Q: An exposed phenylalanine stands out on a helix of the target, a rotamase from Panpulmonata, and a 65-residue minibinder is modelled against it.

The target is: MDHTSEGKLTDEDKLTKIREFKEKGNGAHKDGNYKKAARSYYTAILYIKGLSTNCPDMADLTGLSGQSAAPTAATKLSPEMMEESKKLTCDCYNNLAACMLKEAEPKYERIIEHCDKALAVSPSNGKALFRKGISLYSLGQLSEALDVLKEAPQGPEVRRYTQLCKAGLKQQDRELADLFKGMFKS

The starting binder is: SKARIRELYEILGALHMEEMSAQKAIETGSMDPGEAAKIKKDALKAKRKYLVELKKAQKEEAEAQ

Predicted structure:
């Protein structure tokens, strides 16, 4: 075993770690241990950020050189490994967001950031769109939540939150009207 | 804090006046209708955001009692 294997991981080694921590997170989530699940998914995400395909500095440098984004990523991973890395990235960010939504006081802004990371690699991912939508709803950003929920696969929960957003917008409009009625009596 | 609640009322009032001014500009033809419609839309969006902030500040003040 060479020194590189102990101190530095190849992209293939990192993919193995990502799979392991994703599965540990899945097991903890199944057991209802959402804190352990979140830590496992977060650890997987740290390895994801270490993949050659996910170096934002490389993308920025590519733009400066006049080349399209990510030529280094294309040369370092096989097509199969690149597709797997995209799926793992989306899954880990989605699963982390799901765990965070189960917290007593969810950090909705952070959840939206994780959903956006999943959407960056899978723009039509239904779970990420839905979780972003309910996070926006919970922040009171109801118009923005509606825009996101329109893009999500339509099902009972998406329809429920769509109706909650519409009702909430009507309520906000009534509250604003009442506020200014008392302020501007003439 | 009560100071923050007062500030939010002032912000909401200013946004309401901006929206009403844009509406009047549409009625009098003193502004491009597309430009005035955008000002109204942005003002309403801001009013909803600050309404959420106001409700949060009022809850925090009530809990401090």
């Amino acid at each position: 075993m060479d020194h590189t294997s102990e101190g530095k991981l190849t992209d293939e080694d990192k993919l193995t770690k990502i799979r392991e921590f994703k599965e540990k997170g899945n097991g903890a989530h199944k057991d209802g241990n959402y804190k352990k699940a979140a830590r496992s998914y977060y650890t997987a995400i740290l390895y994801i950020k270490g993949l050659s395909t996910n170096c934002p500095d490389m993308a920025d440098l590519t733009g400066l050189s006049g080349q399209s984004a990510a030529p280094t990523a294309a040369t370092k991973l096989s097509p199969e490994m690149m597709e797997e890395s995209k799926k793992l990235t989306c899954d880990c960010y989605n699963n982390l967001a799901a765990c965070m939504l189960k917290e007593a006081e969810p950090k909705y802004e952070r959840i939206i950031e994780h959903c956006d990371k999943a959407l960056a690699v899978s723009p039509s991912n239904g779970k990420a769109l839905f979780r972003k939508g309910i996070s926006l709803y919970s922040l009171g950003q109801l118009s923005e939540a509606l825009d996101v929920l329109k893009e999500a696969p339509q099902g009972p929960e998406v329809r429920r939150y769509t109706q909650l957003c519409k009702a909430g917008l009507k309520q906000q409009d009534r509250e604003l009207a009442d506020l200014f009625k008392g302020m501007f009596k003439s | 804090s009560k100071a923050r609640i007062r500030e939010l009322y002032e912000i909401l009032g200013a946004l309401h006046m901006e929206e009403m001014s844009a509406q009047k500009a549409i009625e009098t033809g003193s502004m491009d209708p597309g430009e005035a419609a955008k000002i109204k839309k942005d003002a309403l969006k801001a009013k909803r955001k600050y309404l959420v902030e106001l409700k949060k500040a009022q809850k925090e003040e009530a809990e401090a009692q």

What surrounds that residue?

A: The target's Phe180 shares a greasy surface with Leu176, Leu179, Met183 and Phe184, beside acidic Asp173, Glu175 and Glu144. All structures and binding effects here are computed, and however plausible, none is measured.

Q: Round one makes the binder replacements Tyr9Phe, Leu44Met, Lys45Pro and Arg48Gln. What do the original residues touch?

A: On the target, Tyr9 meets Leu179, Leu44 grazes Asp173 and Leu176, and Lys45 meets Glu144. Arg48 lies along Leu169 and Gln172 and salt-bridges Asp173. The set is predicted to weaken binding greatly, leaving no reliable pose. Lost charge and a helix-breaking proline are both suspects.

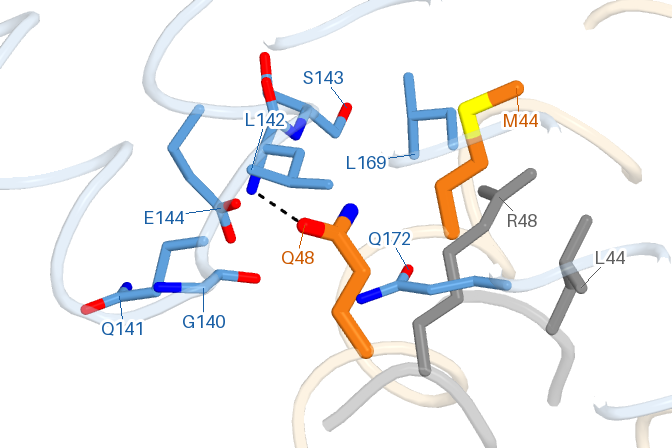
Arg48Gln and Leu44Met near target Glu144, Leu169 and Gln172, with old side chains gray, new ones orange and target residues blue. In every panel, a dashed line is a polar contact in that particular model; the text goes by what most predictions agree on, which may be fewer bonds.

Q: And Gly13Ala with Met17Glu?

A: Gly13 brushes the target's Phe180 and Met183, while Met17 rests on Phe184. Predicted binding is essentially unchanged. Alanine remains marginal and glutamate finds no lasting partner, so Met17's contact seems dispensable.

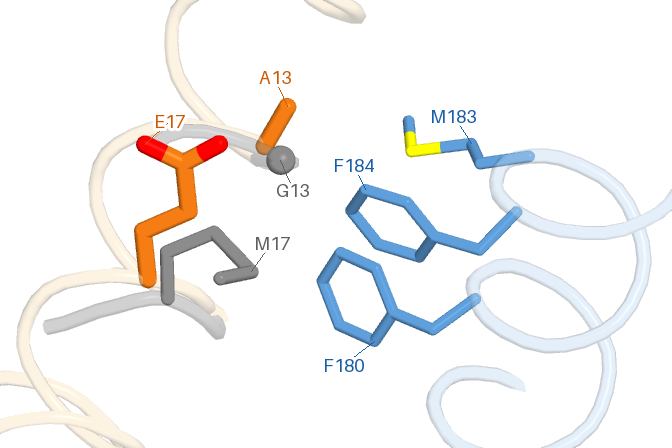
Gly13Ala and Met17Glu beside target Phe180, Met183 and Phe184.

Q: What about His16Tyr with Arg48Val?

A: His16 sits against the target's Phe180 and Phe184, and Arg48 pairs with Asp173. A large weakening is predicted, with no dependable placement. Valine cannot form the salt bridge, a possible cause.

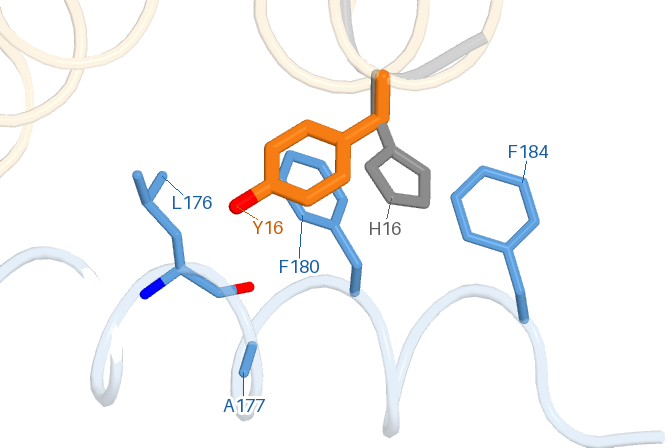
His16Tyr near target Phe180 and Phe184, overlaid on the earlier pose.

Q: Suppose Leu12Phe accompanies Arg48Lys?

A: Leu12 touches the target's Leu179 and Phe180, and Arg48 reaches Asp173. Together these are predicted to weaken binding sharply, and the pose is uncertain. Lysine keeps the charge but lacks arginine's broad hydrogen-bonding tip; phenylalanine might also crowd its neighbors.

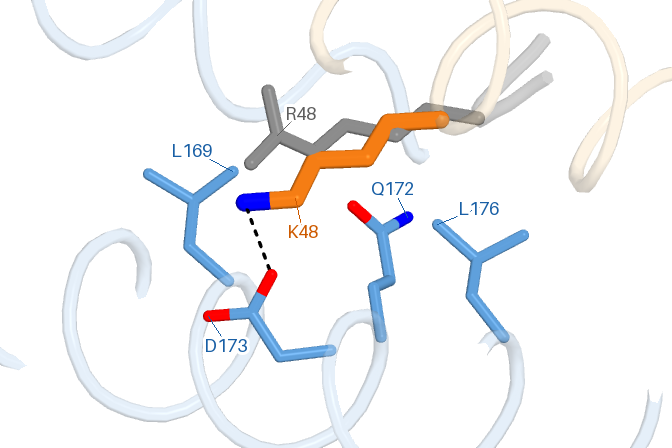
Arg48Lys near target Leu169, Gln172 and Asp173.

Q: How do Arg48Asn and Leu51Tyr fare?

A: Both original residues touch the target's Gln172, with Leu51 also against Leu176. The pair is predicted to weaken binding. Asn48 hydrogen-bonds to Gln172 and the backbone of Gly140, Leu142 and Ser143, and Tyr51 to Glu175. Lys47 takes over Asp173 but leaves Phe180, and Leu12 leaves Leu179. The polar gains apparently cannot repay the lost packing.

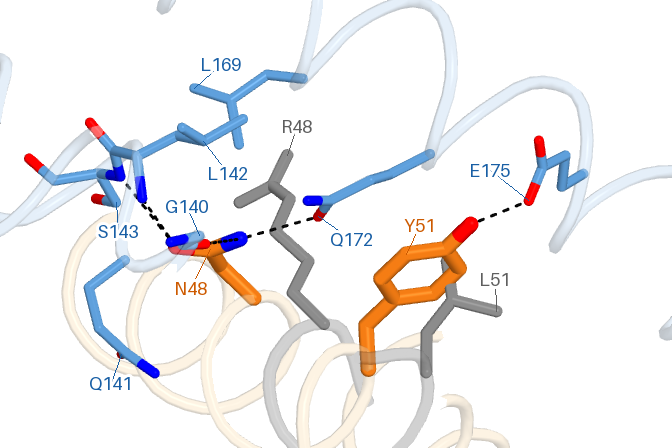
Arg48Asn and Leu51Tyr among target Gly140, Ser143, Gln172 and Glu175.

Q: What of Lys45Glu with Arg48Lys?

A: Lys45 faces the target's Glu144, and Arg48 its Asp173. The prediction is much weaker binding, without a trustworthy pose. Glu45 could repel Glu144, or lysine may be a poor substitute at 48.

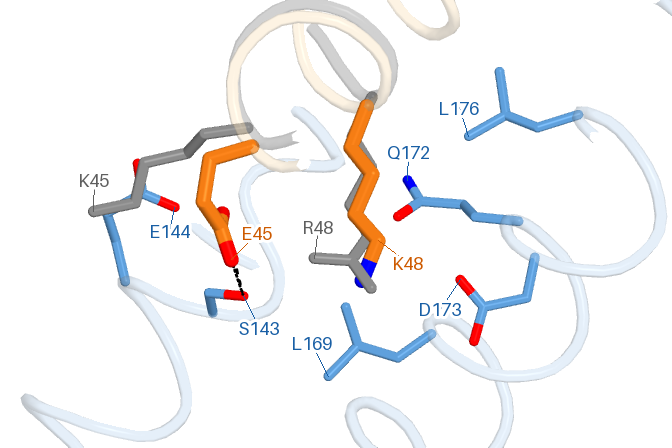
Arg48Lys and Lys45Glu near target Glu144 and Asp173.

Q: Next come Leu12Val, Arg48Pro, Leu51Ile and Val52Ile.

A: These positions cover a stretch of target from Phe180 past Gln172 to Gly140, which Val52 touches. The round is predicted to weaken binding severely, and no clear arrangement emerges. Proline probably disrupts the binder's second helix, besides removing the salt bridge.

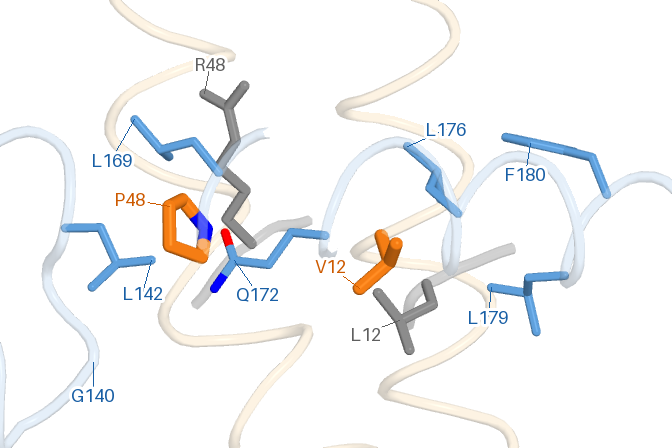
Arg48Pro and Leu12Val near target Leu169, Gln172, Leu179 and Phe180.

Q: And His16Tyr with Lys47Gln?

A: Both original residues touch the target's Phe180, His16 also meeting Phe184 and Lys47 meeting Leu176. This combination is predicted to strengthen binding and becomes the baseline. Tyr16 and Gln47 keep those partners, while Leu51 gains Glu175 and Leu12 loses Phe180. A larger ring, or one less charge beside greasy residues, may help. The result also points to Arg48Val as the earlier liability.

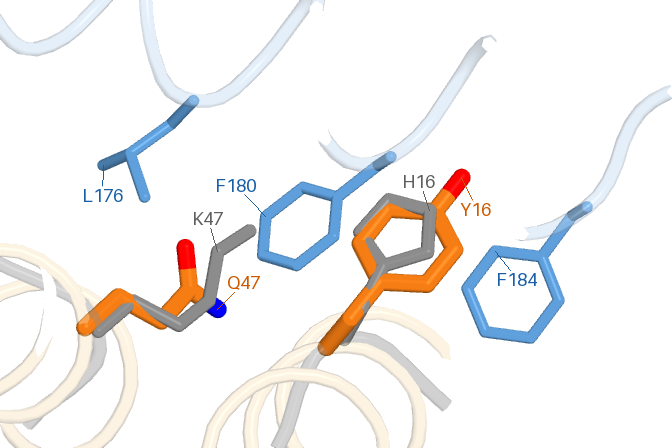
His16Tyr and Lys47Gln beside target Leu176, Phe180 and Phe184.

Q: On that baseline, what do Leu12Ile, Arg48Leu, Leu51Ile and Val52Ile do?

A: Leu12 meets the target's Leu179, Arg48 its Leu169 and Asp173, Leu51 its Gln172, Glu175 and Leu176, and Val52 its Gly140. Binding is predicted to weaken drastically, with no convincing pose. Leucine cannot pair with aspartate, and branched isoleucines may fit poorly.

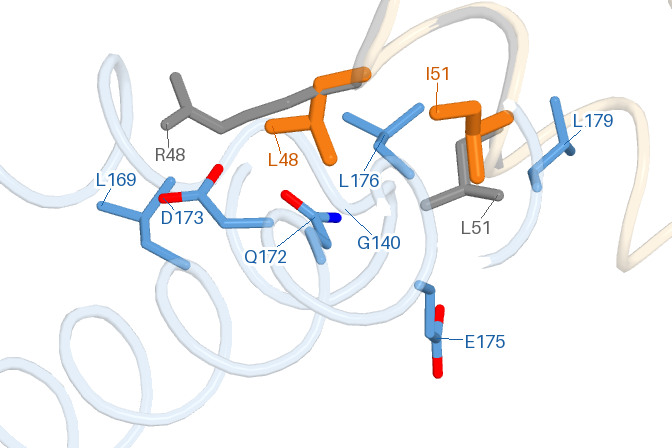
Leu51Ile and Arg48Leu near target Asp173 and Leu176, overlaid on the earlier pose.

Q: How about Tyr16Met with Leu44Asn?

A: Tyr16 lies against the target's Phe180 and Phe184, while Leu44 has no regular partner. Predicted binding stays about level, so the baseline stands. Met16 reaches Leu176, Leu179 and Phe180, Asn44 skims Leu176, and Met20 replaces Gln47 against Phe180. A flexible hydrophobic chain can apparently stand in for the ring.

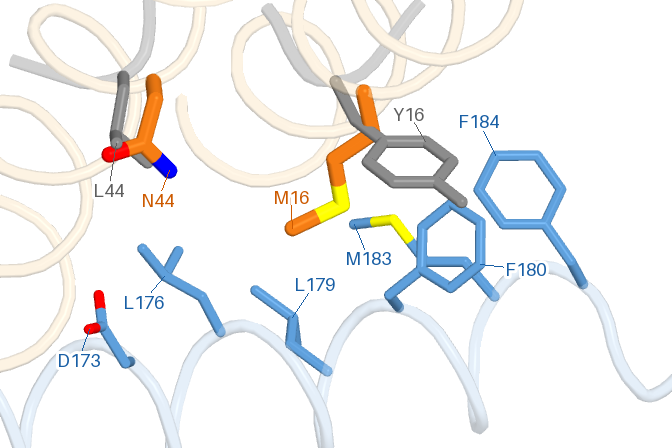
Tyr16Met and Leu44Asn near target Leu176, Leu179 and Phe180.

Q: And Tyr16Leu with Gln47Phe?

A: Tyr16 and Gln47 both flank the target's Phe180. The replacements are predicted to weaken binding heavily, and the binder's position is unresolved. No contacts are available to explain it, though Phe47 might be too bulky.

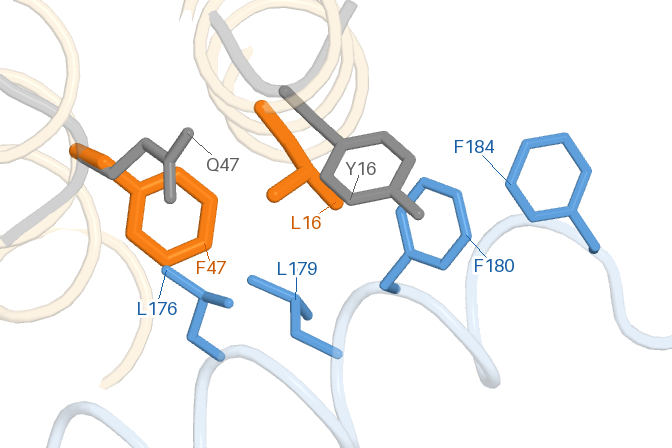
Tyr16Leu and Gln47Phe near target Leu176, Phe180 and Phe184.

Q: What happens with Asp42Glu, Leu44Arg, Lys45His and Lys49Leu?

A: Of the originals, only Lys45 consistently touches the target, at Glu144. The set is predicted to strengthen binding, and all four enter the baseline. Arg44 salt-bridges Asp173, His45 hydrogen-bonds to Glu144, and Leu49 settles against Gln141; Glu42 stays unengaged. Recruiting idle positions probably helps, though no single replacement can take the credit.

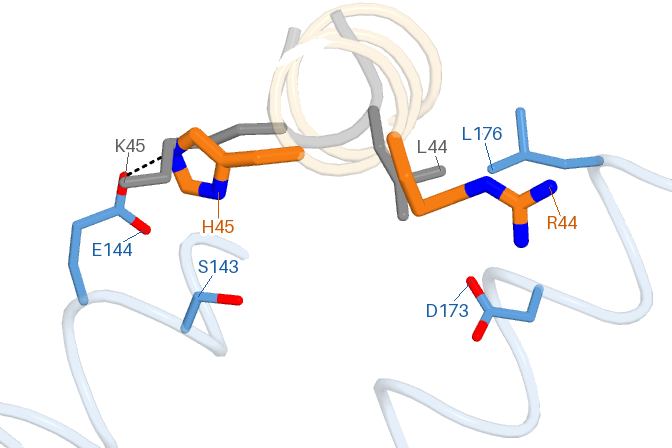
Lys45His and Leu44Arg near target Glu144 and Asp173.

Q: From there, what about Gly13Tyr and Arg48Tyr?

A: Gly13 only skims the target's Phe180 and Met183, and Arg48 shares Asp173 with Arg44. Weaker binding is predicted. Tyr13 presses against Phe180 and Met183, but Tyr48 turns to Gly140 and the binder shifts. His45 loses Glu144, Gln47 loses Phe180 and Met17 loses Phe184, suggesting that the added bulk unseats established contacts.

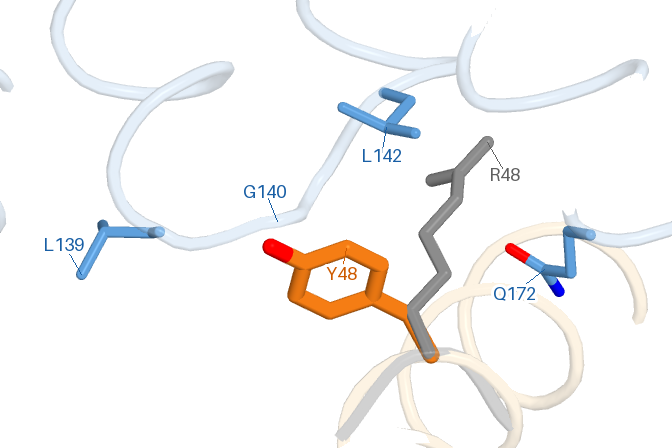
Arg48Tyr near target Gly140 and Gln172, with the old binder overlaid on the new pose.

Q: And Tyr9Thr with Leu51Asn?

A: Tyr9 covers the target's Leu179 and Met183, and Leu51 its Gln172 and Leu176. These are predicted to weaken binding greatly. Thr9 retains only Met183, Asn51 keeps Leu176 and hydrogen-bonds to Glu175, and Leu49 leaves Gln141. Smaller polar groups probably bury too little greasy surface.

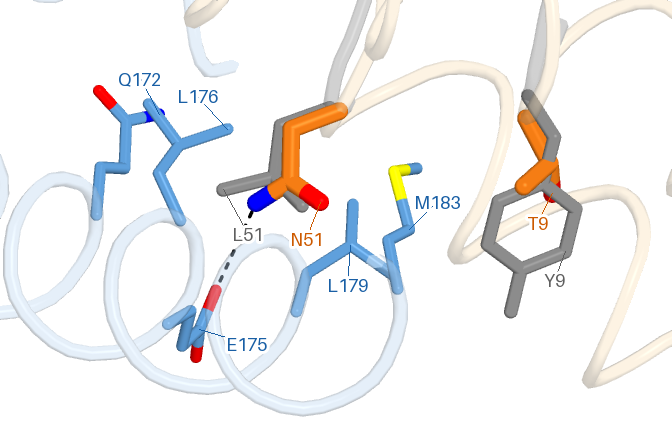
Leu51Asn and Tyr9Thr near target Glu175, Leu176, Leu179 and Met183.

Q: What do Tyr16Asp and Leu49Arg bring?

A: Tyr16 spans the target's Phe180 and Phe184, and Leu49 touches Gln141. The round is predicted to weaken binding. Arg49 adds a salt bridge to Glu144, but both Asp16 and Met17 are out of contact with Phe184. A short, charged residue likely suits this aromatic patch poorly.

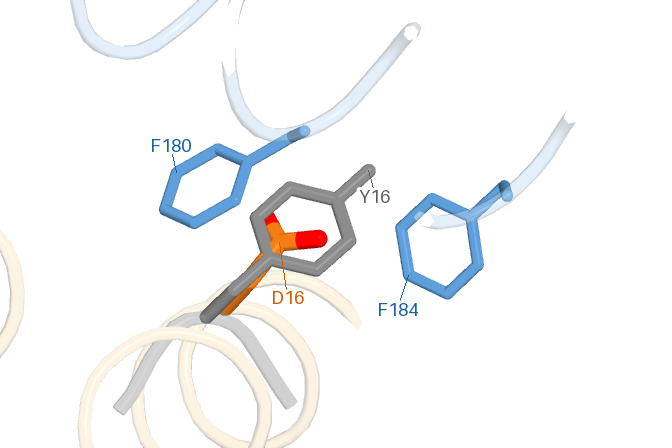
Tyr16Asp beside target Phe180 and Phe184.

Q: And Val52Tyr with Lys55Phe?

A: Val52 nestles against the target's Gly140, and Lys55 salt-bridges Glu175. Binding is predicted to weaken substantially. Tyr52 finds no stable partner, Phe55 merely leans on Glu175, and Leu49 loses Gln141. The rings seem to sacrifice both a snug fit and a charge pair.

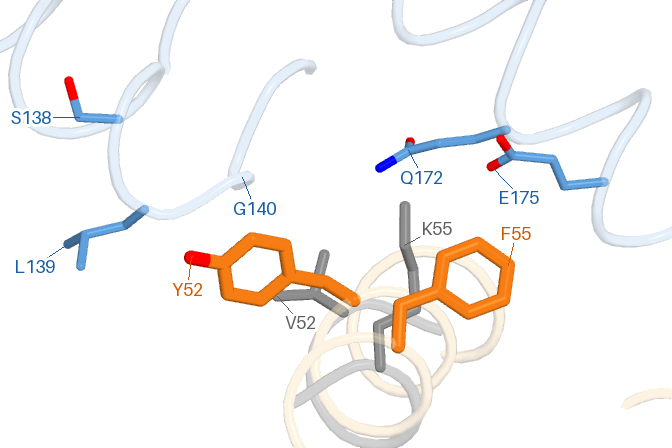
Val52Tyr and Lys55Phe near target Gly140 and Glu175.

Q: Which design comes out best?

A: The baseline carrying His16Tyr, Asp42Glu, Leu44Arg, Lys45His, Lys47Gln and Lys49Leu. It is predicted to bind far more strongly than the start, with a confidently modelled interface.

Its sequence is: SKARIRELYEILGALYMEEMSAQKAIETGSMDPGEAAKIKKEARHAQRLYLVELKKAQKEEAEAQ

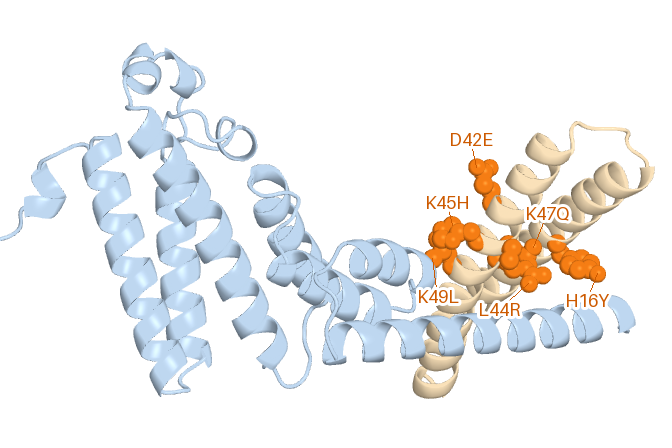
The final complex, with target pale blue, binder pale orange and changed side chains as orange spheres.

Q: What does this target want from a binder?

A: The predictions favor hydrophobic cover from the binder's first helix: Tyr9 and Leu12 at the target's Leu179, and tyrosine or perhaps methionine at 16 against Phe180. On the second helix, they favor Gln47 and Leu51 over Leu176, with compact Val52 and Leu49 at the Gly140–Gln141 loop. The target's acids suit Arg44 and Arg48 at Asp173, His45 at Glu144, and Lys55 at Glu175.

Every round replacing Arg48 is predicted to weaken binding, even with lysine, although it never changes alone. The predictions also argue against helix prolines, acid at 16 or 45, rings at 47, 52 or 55, and trading greasy contacts for hydrogen bonds, with the caveat that each comes bundled with other replacements.